Designing an antibody against archaeal ribosomal protein eS24

The target is eS24, an archaeal protein of the small ribosomal subunit.

Target sequence: MMEVKLVSRSKNPFFNREEVEFVVEHEGEGTPNRVEVRRKLAALLNVSLDQVFIRKIETEYGVGQSKGVARVYSSKDVALQIEPDYLINRNLGDESKGAA

The binder is an antibody Fv with a heavy chain (HC) and a light chain (LC), each numbered sequentially.

Starting design: VH: QVQLQQPGAELVKPGASVKLSCKASGYTFTNDLMHWVKQRPGRGLEWIGRIEPGSGDTAYNEKFKSKATLQVDKPSSTAYMQLSSLTSEDSAVYYCARNPAIGGSLFDYWGQGTTLTVSS VL: QAVVTQESALTTSPGETVTLTCRSSTGAVTEDNYANWVQEKPDHLFTGLIGGTSNRIPGVPARFSGSLIGDKAALTITGGQTEDEAIYFCALIYGETIVFGGGTKLTVL

This is the structural model for those sequences.
């Protein structure tokens, strides 16, 4: 049905995280569900869901394919100190806000 | 408290090399990155490069790749920058600055700088 | 080669709000440039203020805030104080390199 493929995975040169590029293939489907994409990414990367933060997903017009960028942290605690609050909320929900 | 200690001044002759030091205290030296920055009057700040003390991994501004070599000594928690083939253009104040692994900033604490004077 | 441009000088008064900007020659500044703001006071006293566009470094007064405004990064000082008289530098990440702006001299009269 929906398929997620990793394009690249590299260490950020200045921050304790990895930068991940990925493609979502969704021919015959609507806009990708971000929660489902995040779960598939976590599985592909062999990390906990709390370590994966989607920055953006952009649909390529006319090809049933979307491209995205995600950040992968060594732990939830590291992510909460680096990611902007709105991205934390979008990826983890409201209860993750303000966690130490 | 985090402190980065640098010698106040260095006087060297053209053509020589110098090794500038930055002694870190108040945190675990191998947990965070260290940047080096050059300041000349009227020319602002230039990023030279950074080192990851735990691995020795470096990244440089292309302008400085043939001029600067970054190193660390883990037992003494000291970062070093060697500048080679010195000219008057290397006369400047040089800072080390900590890039914390956590918190999302590039430069939280700075050394007070070493004034390097290259003069015959 | 990217060029990062800041106002050369700004003047404000105690209690007023002032905004400093940071422009990139390559296009709009985004959160992928990880804008950082640094304060220089006399005798080469440098202090980090803001990282990652808007993240206040611990211990920095709440009157300092960072944002993106239009195509630029911005540092806003809300209710400026006389001790805020300093030179302010922004820094932007371009891939694996960092470029500083020329600095803004803020005078508080």
């Amino acid at each position: 049905m929906m398929e997620v493929k990793l394009v690249s995975r590299s260490k950020n040169p200045f921050f304790n995280r990895e930068e991940v590029e990925f493609v979502v293939e969704h021919e015959g489907e609507g806009t990708p569900n971000r929660v489902e994409v995040r779960r598939k990414l976590a599985a592909l990367l062999n990390v906990s869901l709390d370590q994966v933060f989607i920055r953006k997903i952009e649909t390529e017009y006319g090809v049933g394919q979307s491209k995205g960028v995600a950040r992968v942290y060594s732990s939830k605690d590291v992510a909460l100190q680096i990611e902007p609050d709105y991205l934390i909320n979008r990826n983890l929900g409201d209860e993750s806000k303000g966690a130490a | 408290q985090v402190q980065l200690q640098q010698p106040g001044a260095e006087l060297v002759k053209p053509g020589a090399s110098v090794k500038l030091s930055c002694k870190a205290s108040g945190y675990t030296f191998t947990n965070d990155l260290m940047h080096w920055v050059k300041q000349r009057p009227g020319r602002g700040l230039e990023w030279i490069g950074r080192i990851e003390p735990g691995s020795g991994d470096t990244a440089y501004n292309e302008k400085f790749k043939s001029k600067a070599t970054l190193q660390v000594d883990k037992p003494s928690s000291t970062a070093y920058m060697q500048l080679s083939s010195l000219t008057s253009e290397d006369s400047a104040v040089y800072y080390c600055a900590r890039n914390p692994a956590i918190g999302g900033s590039l430069f939280d604490y700075w050394g007070q700088g070493t004034t390097l004077t290259v003069s015959s | 080669q990217a060029v990062v441009t800041q106002e050369s000088a700004l003047t404000t008064s105690p209690g007023e709000t002032v905004t400093l900007t940071c422009r990139s020659s390559t296009g709009a500044v985004t959160e992928d440039n990880y804008a950082n703001w640094v304060q220089e006071k006399p005798d080469h006293l440098f202090t980090g203020l803001i990282g990652g566009t808007s993240n206040r470094i611990p211990g920095v007064p709440a009157r300092f805030s960072g944002s993106l405004i239009g195509d630029k990064a911005a540092l806003t000082i809300t209710g400026g104080q006389t001790e805020d008289e300093a030179i302010y530098f922004c820094a932007l990440i371009y891939g694996e390199t960092i470029v500083f702006g020329g600095g803004t001299k803020l005078t508080v009269l």

The site on the target includes a loop from P13 to R17, the strand residues K11, R55 and R71, and a largely helical stretch from V78 to I88. At the start, target F14 is surrounded by HC L33, H35, W47, R50 and L106 and LC I93 and I98, while HC E52 forms a salt bridge with target K11.

All structures and effects described here come from computer prediction, and none is measured. Each round is compared with the baseline, the best design so far.

1. What happens when HC L33T in CDR-H1, HC N99Y in CDR-H3 and LC D32W in CDR-L1 are combined? The set is predicted to diminish binding. In the baseline, HC L33 rests against target F14, HC N99 hydrogen-bonds to that residue's backbone, and LC D32 forms salt bridges with target R55 and R71. Tryptophan cannot supply that negative charge, but the variant has no reliable pose and any of the three mutations could be responsible.

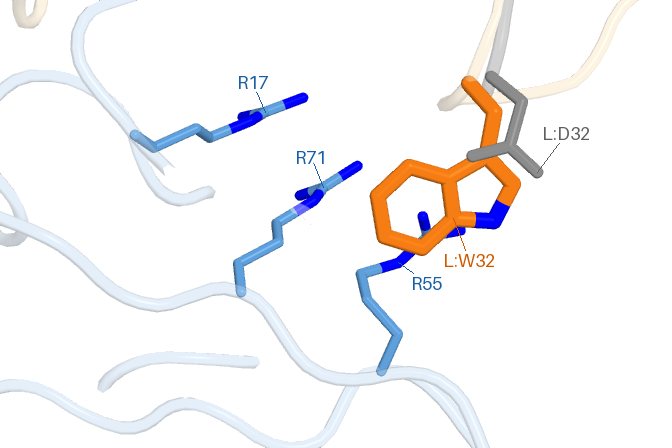
LC D32W is overlaid on the earlier pose near target R17, R55 and R71, with the old side chain gray, the new one orange and target residues blue. Dashes in these pictures mark polar contacts in a single prediction; the description keeps to bonds found in a majority of the models.

2. How do HC R50Y in CDR-H2 and LC G95I in CDR-L3 fare together? They are expected to hurt. HC R50 hydrogen-bonds to the backbone of target P13 and lies against F14, while LC G95 only grazes both. The variant cannot be placed with confidence. Tyrosine may miss the hydrogen bond, or isoleucine may crowd the loop.

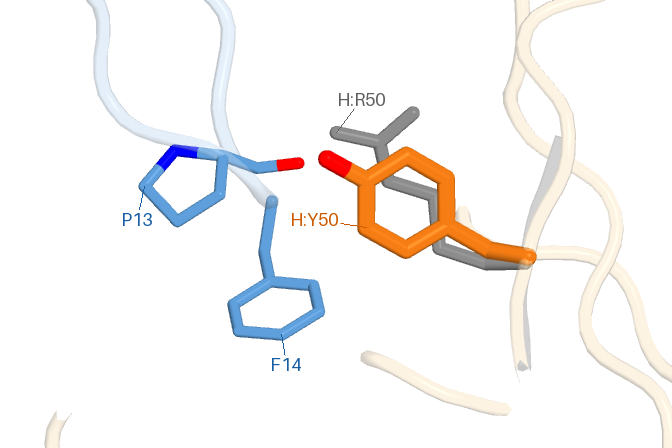
HC R50Y is overlaid on the earlier pose beside target P13 and F14.

3. What does LC Y34I do in CDR-L1? Predicted affinity decreases. The tyrosine packs against target F15 and R17 and hydrogen-bonds to R17 and R71. Isoleucine has neither an aromatic ring nor a hydroxyl, which probably explains the loss, although its own position is uncertain.

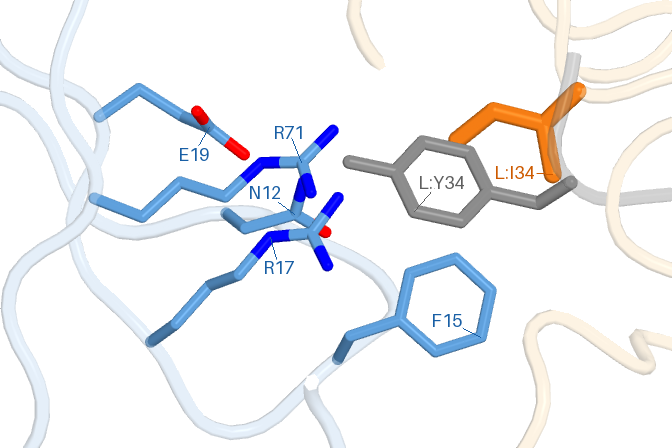
LC Y34I is shown with target F15, R17 and R71.

4. What about HC R50Y and LC Y34H, joined by HC G103A in CDR-H3? This combination is predicted to be harmful. It alters two residues that hydrogen-bond to the target, plus a glycine that brushes target Q81 and I82. Histidine keeps a ring but has less reach than tyrosine. No dependable pose emerges, and the three effects cannot be separated.

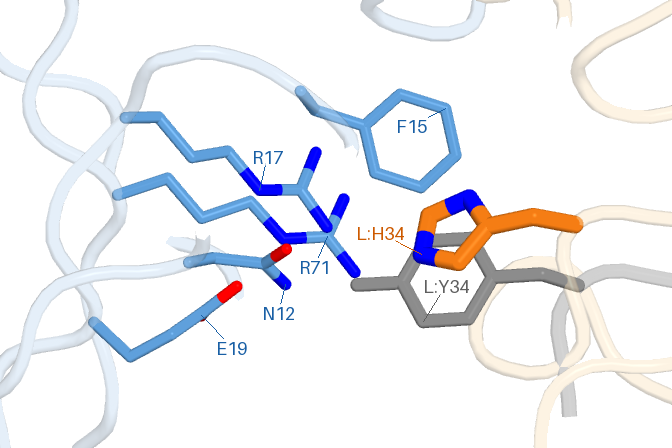
LC Y34H is shown with target F15, R17 and R71.

5. What comes of HC G104A in CDR-H3? It is predicted to boost binding and joins the baseline. The glycine lightly touches target F15, Q81 and I82, and the alanine lightly touches only F15. These contacts do not explain the gain, though alanine may steady the loop by limiting its backbone freedom.

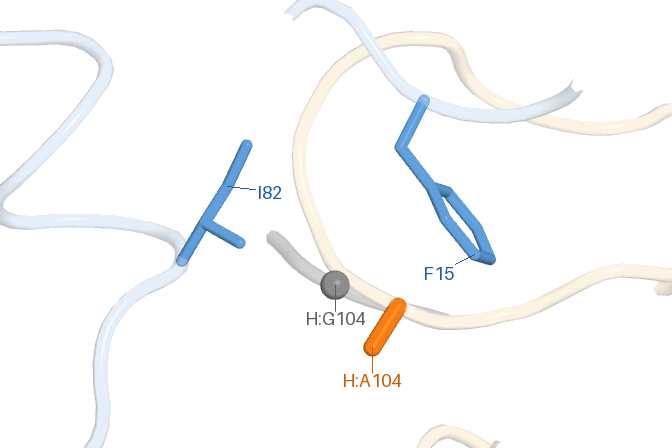
HC G104A is shown with target F15 and I82.

6. How does the design respond to LC E96R in CDR-L3? Predicted affinity decreases sharply. The glutamate sits against target P13, and the arginine variant has no trustworthy pose. A long, positive side chain may be unwelcome near a target loop flanked by K11.

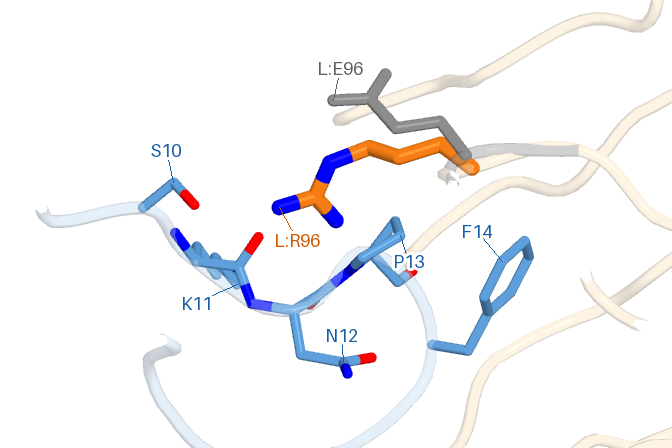
LC E96R is overlaid on the earlier pose near target K11, P13 and F14.

7. What is the effect of LC I98W, also in CDR-L3? It is expected to hurt badly. The isoleucine lines the pocket around target F14. Tryptophan is also hydrophobic but much larger, so it plausibly takes space that F14 needs. The modelled complex is too uncertain to confirm this.

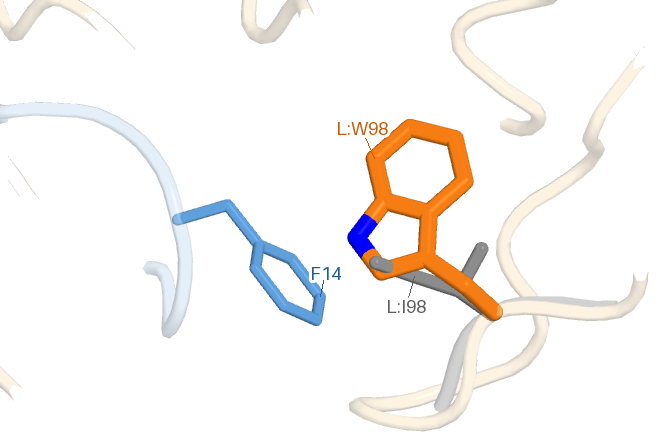
LC I98W is overlaid on the earlier pose beside target F14.

8. Where does HC A101G in CDR-H3 leave the design? It is predicted to be harmless, with no clear gain, so the baseline keeps alanine. A hydrogen bond between the backbones of HC A101 and target N16 disappears, and the glycine just grazes target Q81 and I82. Meanwhile HC G103 gains a backbone hydrogen bond to target Q81, and HC A104 settles against target F15. These changes may cancel out.

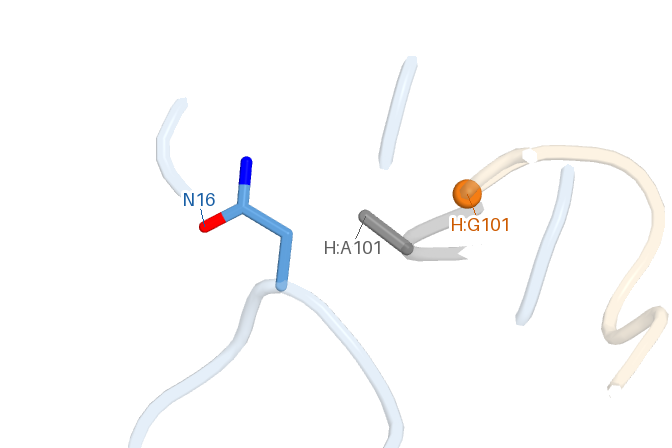
HC A101G is shown with target N16.

9. What follows from LC D32E in CDR-L1? Predicted affinity increases, and the mutation is kept. Aspartate forms salt bridges with target R55 and R71. In this model, glutamate keeps the R71 bridge and exchanges the other for a hydrogen bond to target Y86. Its extra methylene may let the same charge sit more comfortably.

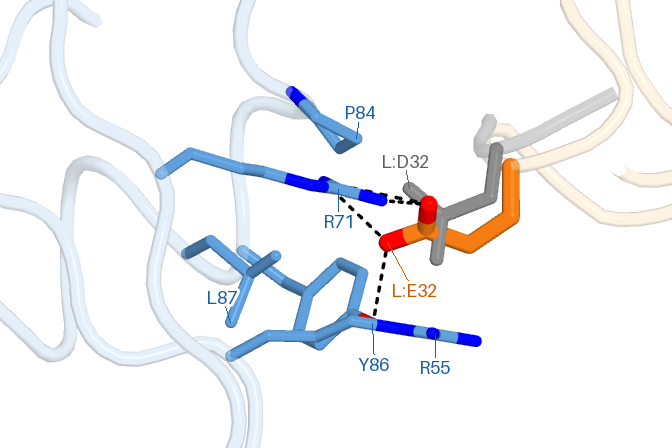
LC D32E is shown with target R55, R71 and Y86, the old binder overlaid on the new pose.

10. How do HC G103T in CDR-H3 and LC I93R in CDR-L3 work as a pair? They are predicted to diminish binding greatly. The backbone of HC G103 hydrogen-bonds to target Q81, and LC I93 nestles against target F14 and F15. A charge beside those rings could be costly, as could a branched residue replacing a loop glycine. Without a credible pose, both remain possibilities.

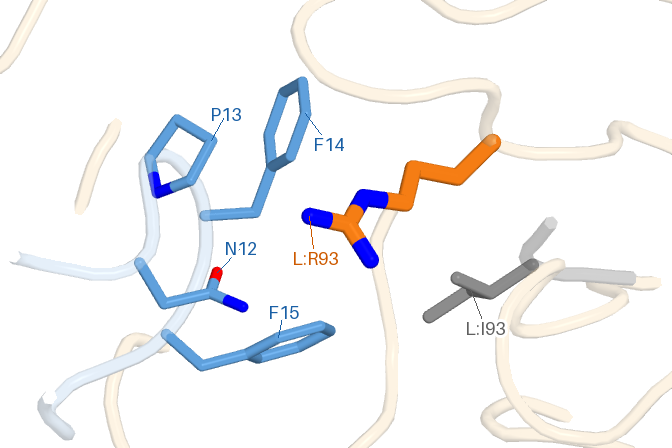
LC I93R is shown with target P13, F14 and F15.

11. What happens with HC R50K alongside LC G95I? The pair is predicted to be very harmful, and the binder's placement becomes unclear. Lysine keeps the charge but lacks arginine's flat guanidinium group, which may help HC R50 pack against target P13 and F14 while bonding to the P13 backbone. However, LC G95I, at the edge of target F14, also appears in round 2 and could account for either loss.

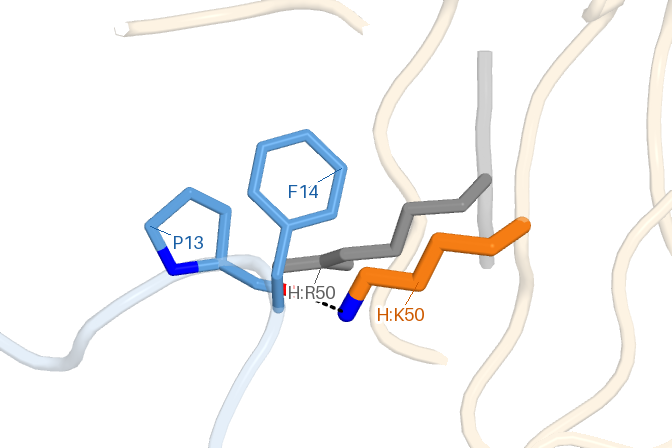
HC R50K is shown with target P13 and F14.

12. What does LC Y34R bring to CDR-L1? Predicted affinity decreases steeply. In this baseline, the tyrosine packs against target F15, I82 and P84 and hydrogen-bonds to R17 and the I82 backbone. Arginine yields no convincing pose and would put a positive charge near target R17 and R71. Together with round 3, this suggests that the position needs both the ring and the hydroxyl.

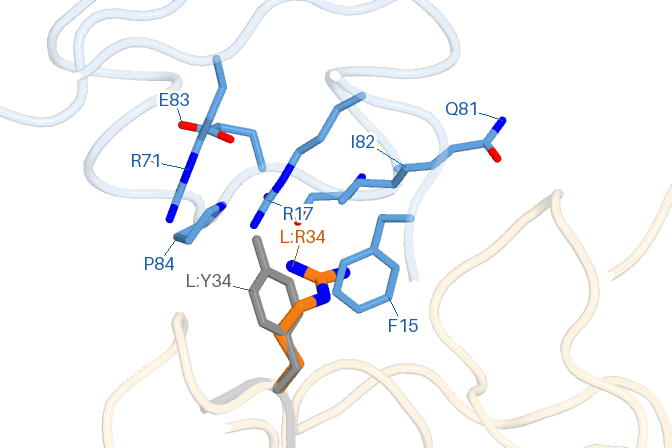
LC Y34R is overlaid on the earlier pose among target F15, R17, R71, I82 and P84.

13. What results from LC E31S in CDR-L1 with LC N55R in CDR-L2? The pair is expected to help, and both enter the baseline. LC E31 hydrogen-bonds to the backbone of target D85 but sits near its like charge. Serine gives up that bond and removes the repulsion, while still packing against target P84. LC N55 scarcely reaches target Q81, whereas arginine packs against it, hydrogen-bonds to the target backbone at L80, Q81 and E83, and forms a salt bridge with D85. Both mutations suit this acidic patch, so either may contribute.

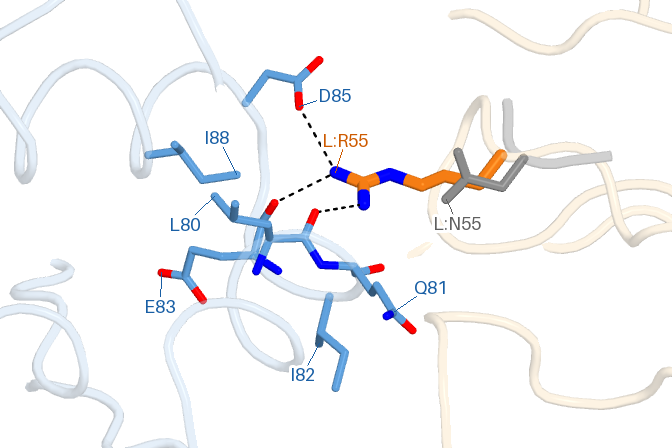
LC N55R is shown with target L80, Q81, E83 and D85.

14. How does the design fare with HC I102L and HC L106P in CDR-H3, plus LC R55N? Predicted affinity decreases, so the baseline stands. Returning to asparagine removes all the contacts of LC R55. HC L102 only skims target V78 and Q81, adding little over isoleucine, and HC P106 keeps target F14 but loses F15. Elsewhere, HC L33 loses target F14 and LC Y34 loses its bond to target R71, despite new packing on target P13 and F15. The missing arginine is a plausible cause, though it is not tested alone.

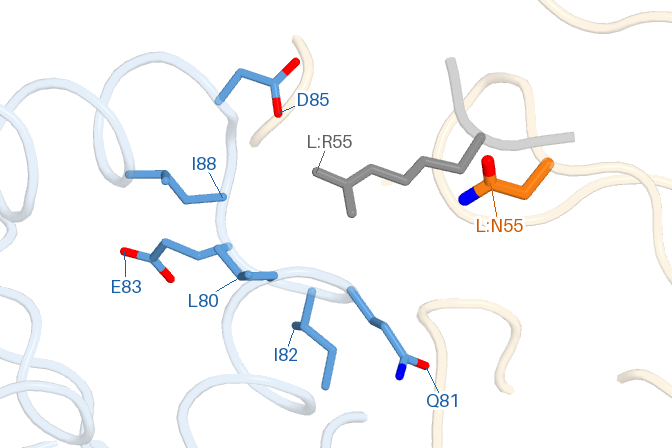
LC R55N is shown with target L80, Q81, E83 and D85.

15. What about HC A101T and HC I102N in CDR-H3, together with LC E96S? The trio is predicted to boost binding and is carried forward. HC A101 makes only faint contact with target N16 in this baseline, whereas threonine forms a backbone-to-backbone hydrogen bond with it. HC I102 merely brushes target Q81, but asparagine hydrogen-bonds to N16 and packs against V78. LC S96 trades glutamate's packing on target P13 for light contact with P13 and F14. The bonds to N16 may explain the gain, but no mutation is isolated.

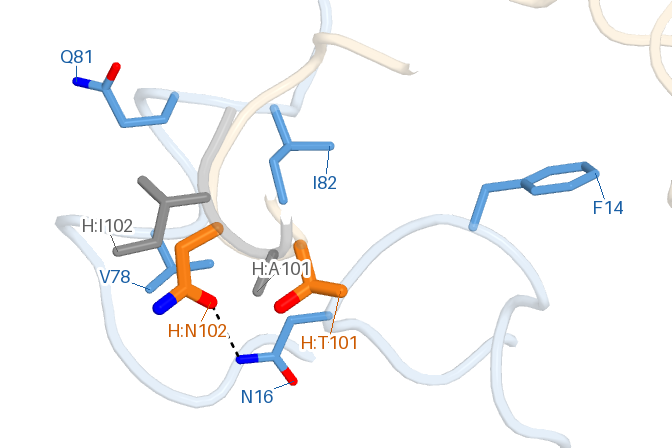
HC I102N and HC A101T are shown with target N16, V78 and Q81.

The round 15 design is the best overall, with a confidently modelled interface and predicted binding far stronger than at the start. It carries HC A101T, I102N and G104A and LC E31S, D32E, N55R and E96S.

Final design: VH: QVQLQQPGAELVKPGASVKLSCKASGYTFTNDLMHWVKQRPGRGLEWIGRIEPGSGDTAYNEKFKSKATLQVDKPSSTAYMQLSSLTSEDSAVYYCARNPTNGASLFDYWGQGTTLTVSS VL: QAVVTQESALTTSPGETVTLTCRSSTGAVTSENYANWVQEKPDHLFTGLIGGTSRRIPGVPARFSGSLIGDKAALTITGGQTEDEAIYFCALIYGSTIVFGGGTKLTVL

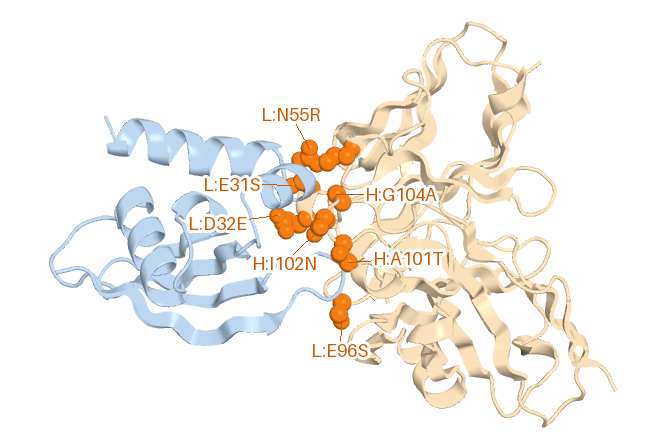
The final complex is shown with the target pale blue, the binder pale orange and the side chains that differ from the start as orange spheres.

The predictions favor a snug, largely hydrophobic pocket for target F14 and F15, built from HC L33, H35, W47 and L106 and LC I93 and I98. Beside it, the best design keeps HC R50 on the target P13 backbone and HC E52 on target K11. The target's basic patch favors tyrosine at LC 34, bonding to R17 and R71, and glutamate at LC 32, which reaches both target R55 and R71 in the final model. Alanine is preferred to glycine at HC 104.

With evidence only from combined mutations, the predictions also favor arginine at LC 55 and serine at LC 31 near target D85, and small polar residues at HC 101 and 102 facing target N16. They argue against tryptophan at LC 98, arginine at LC 96 and replacing LC Y34, and more tentatively against changing HC R50, LC I93 or LC G95.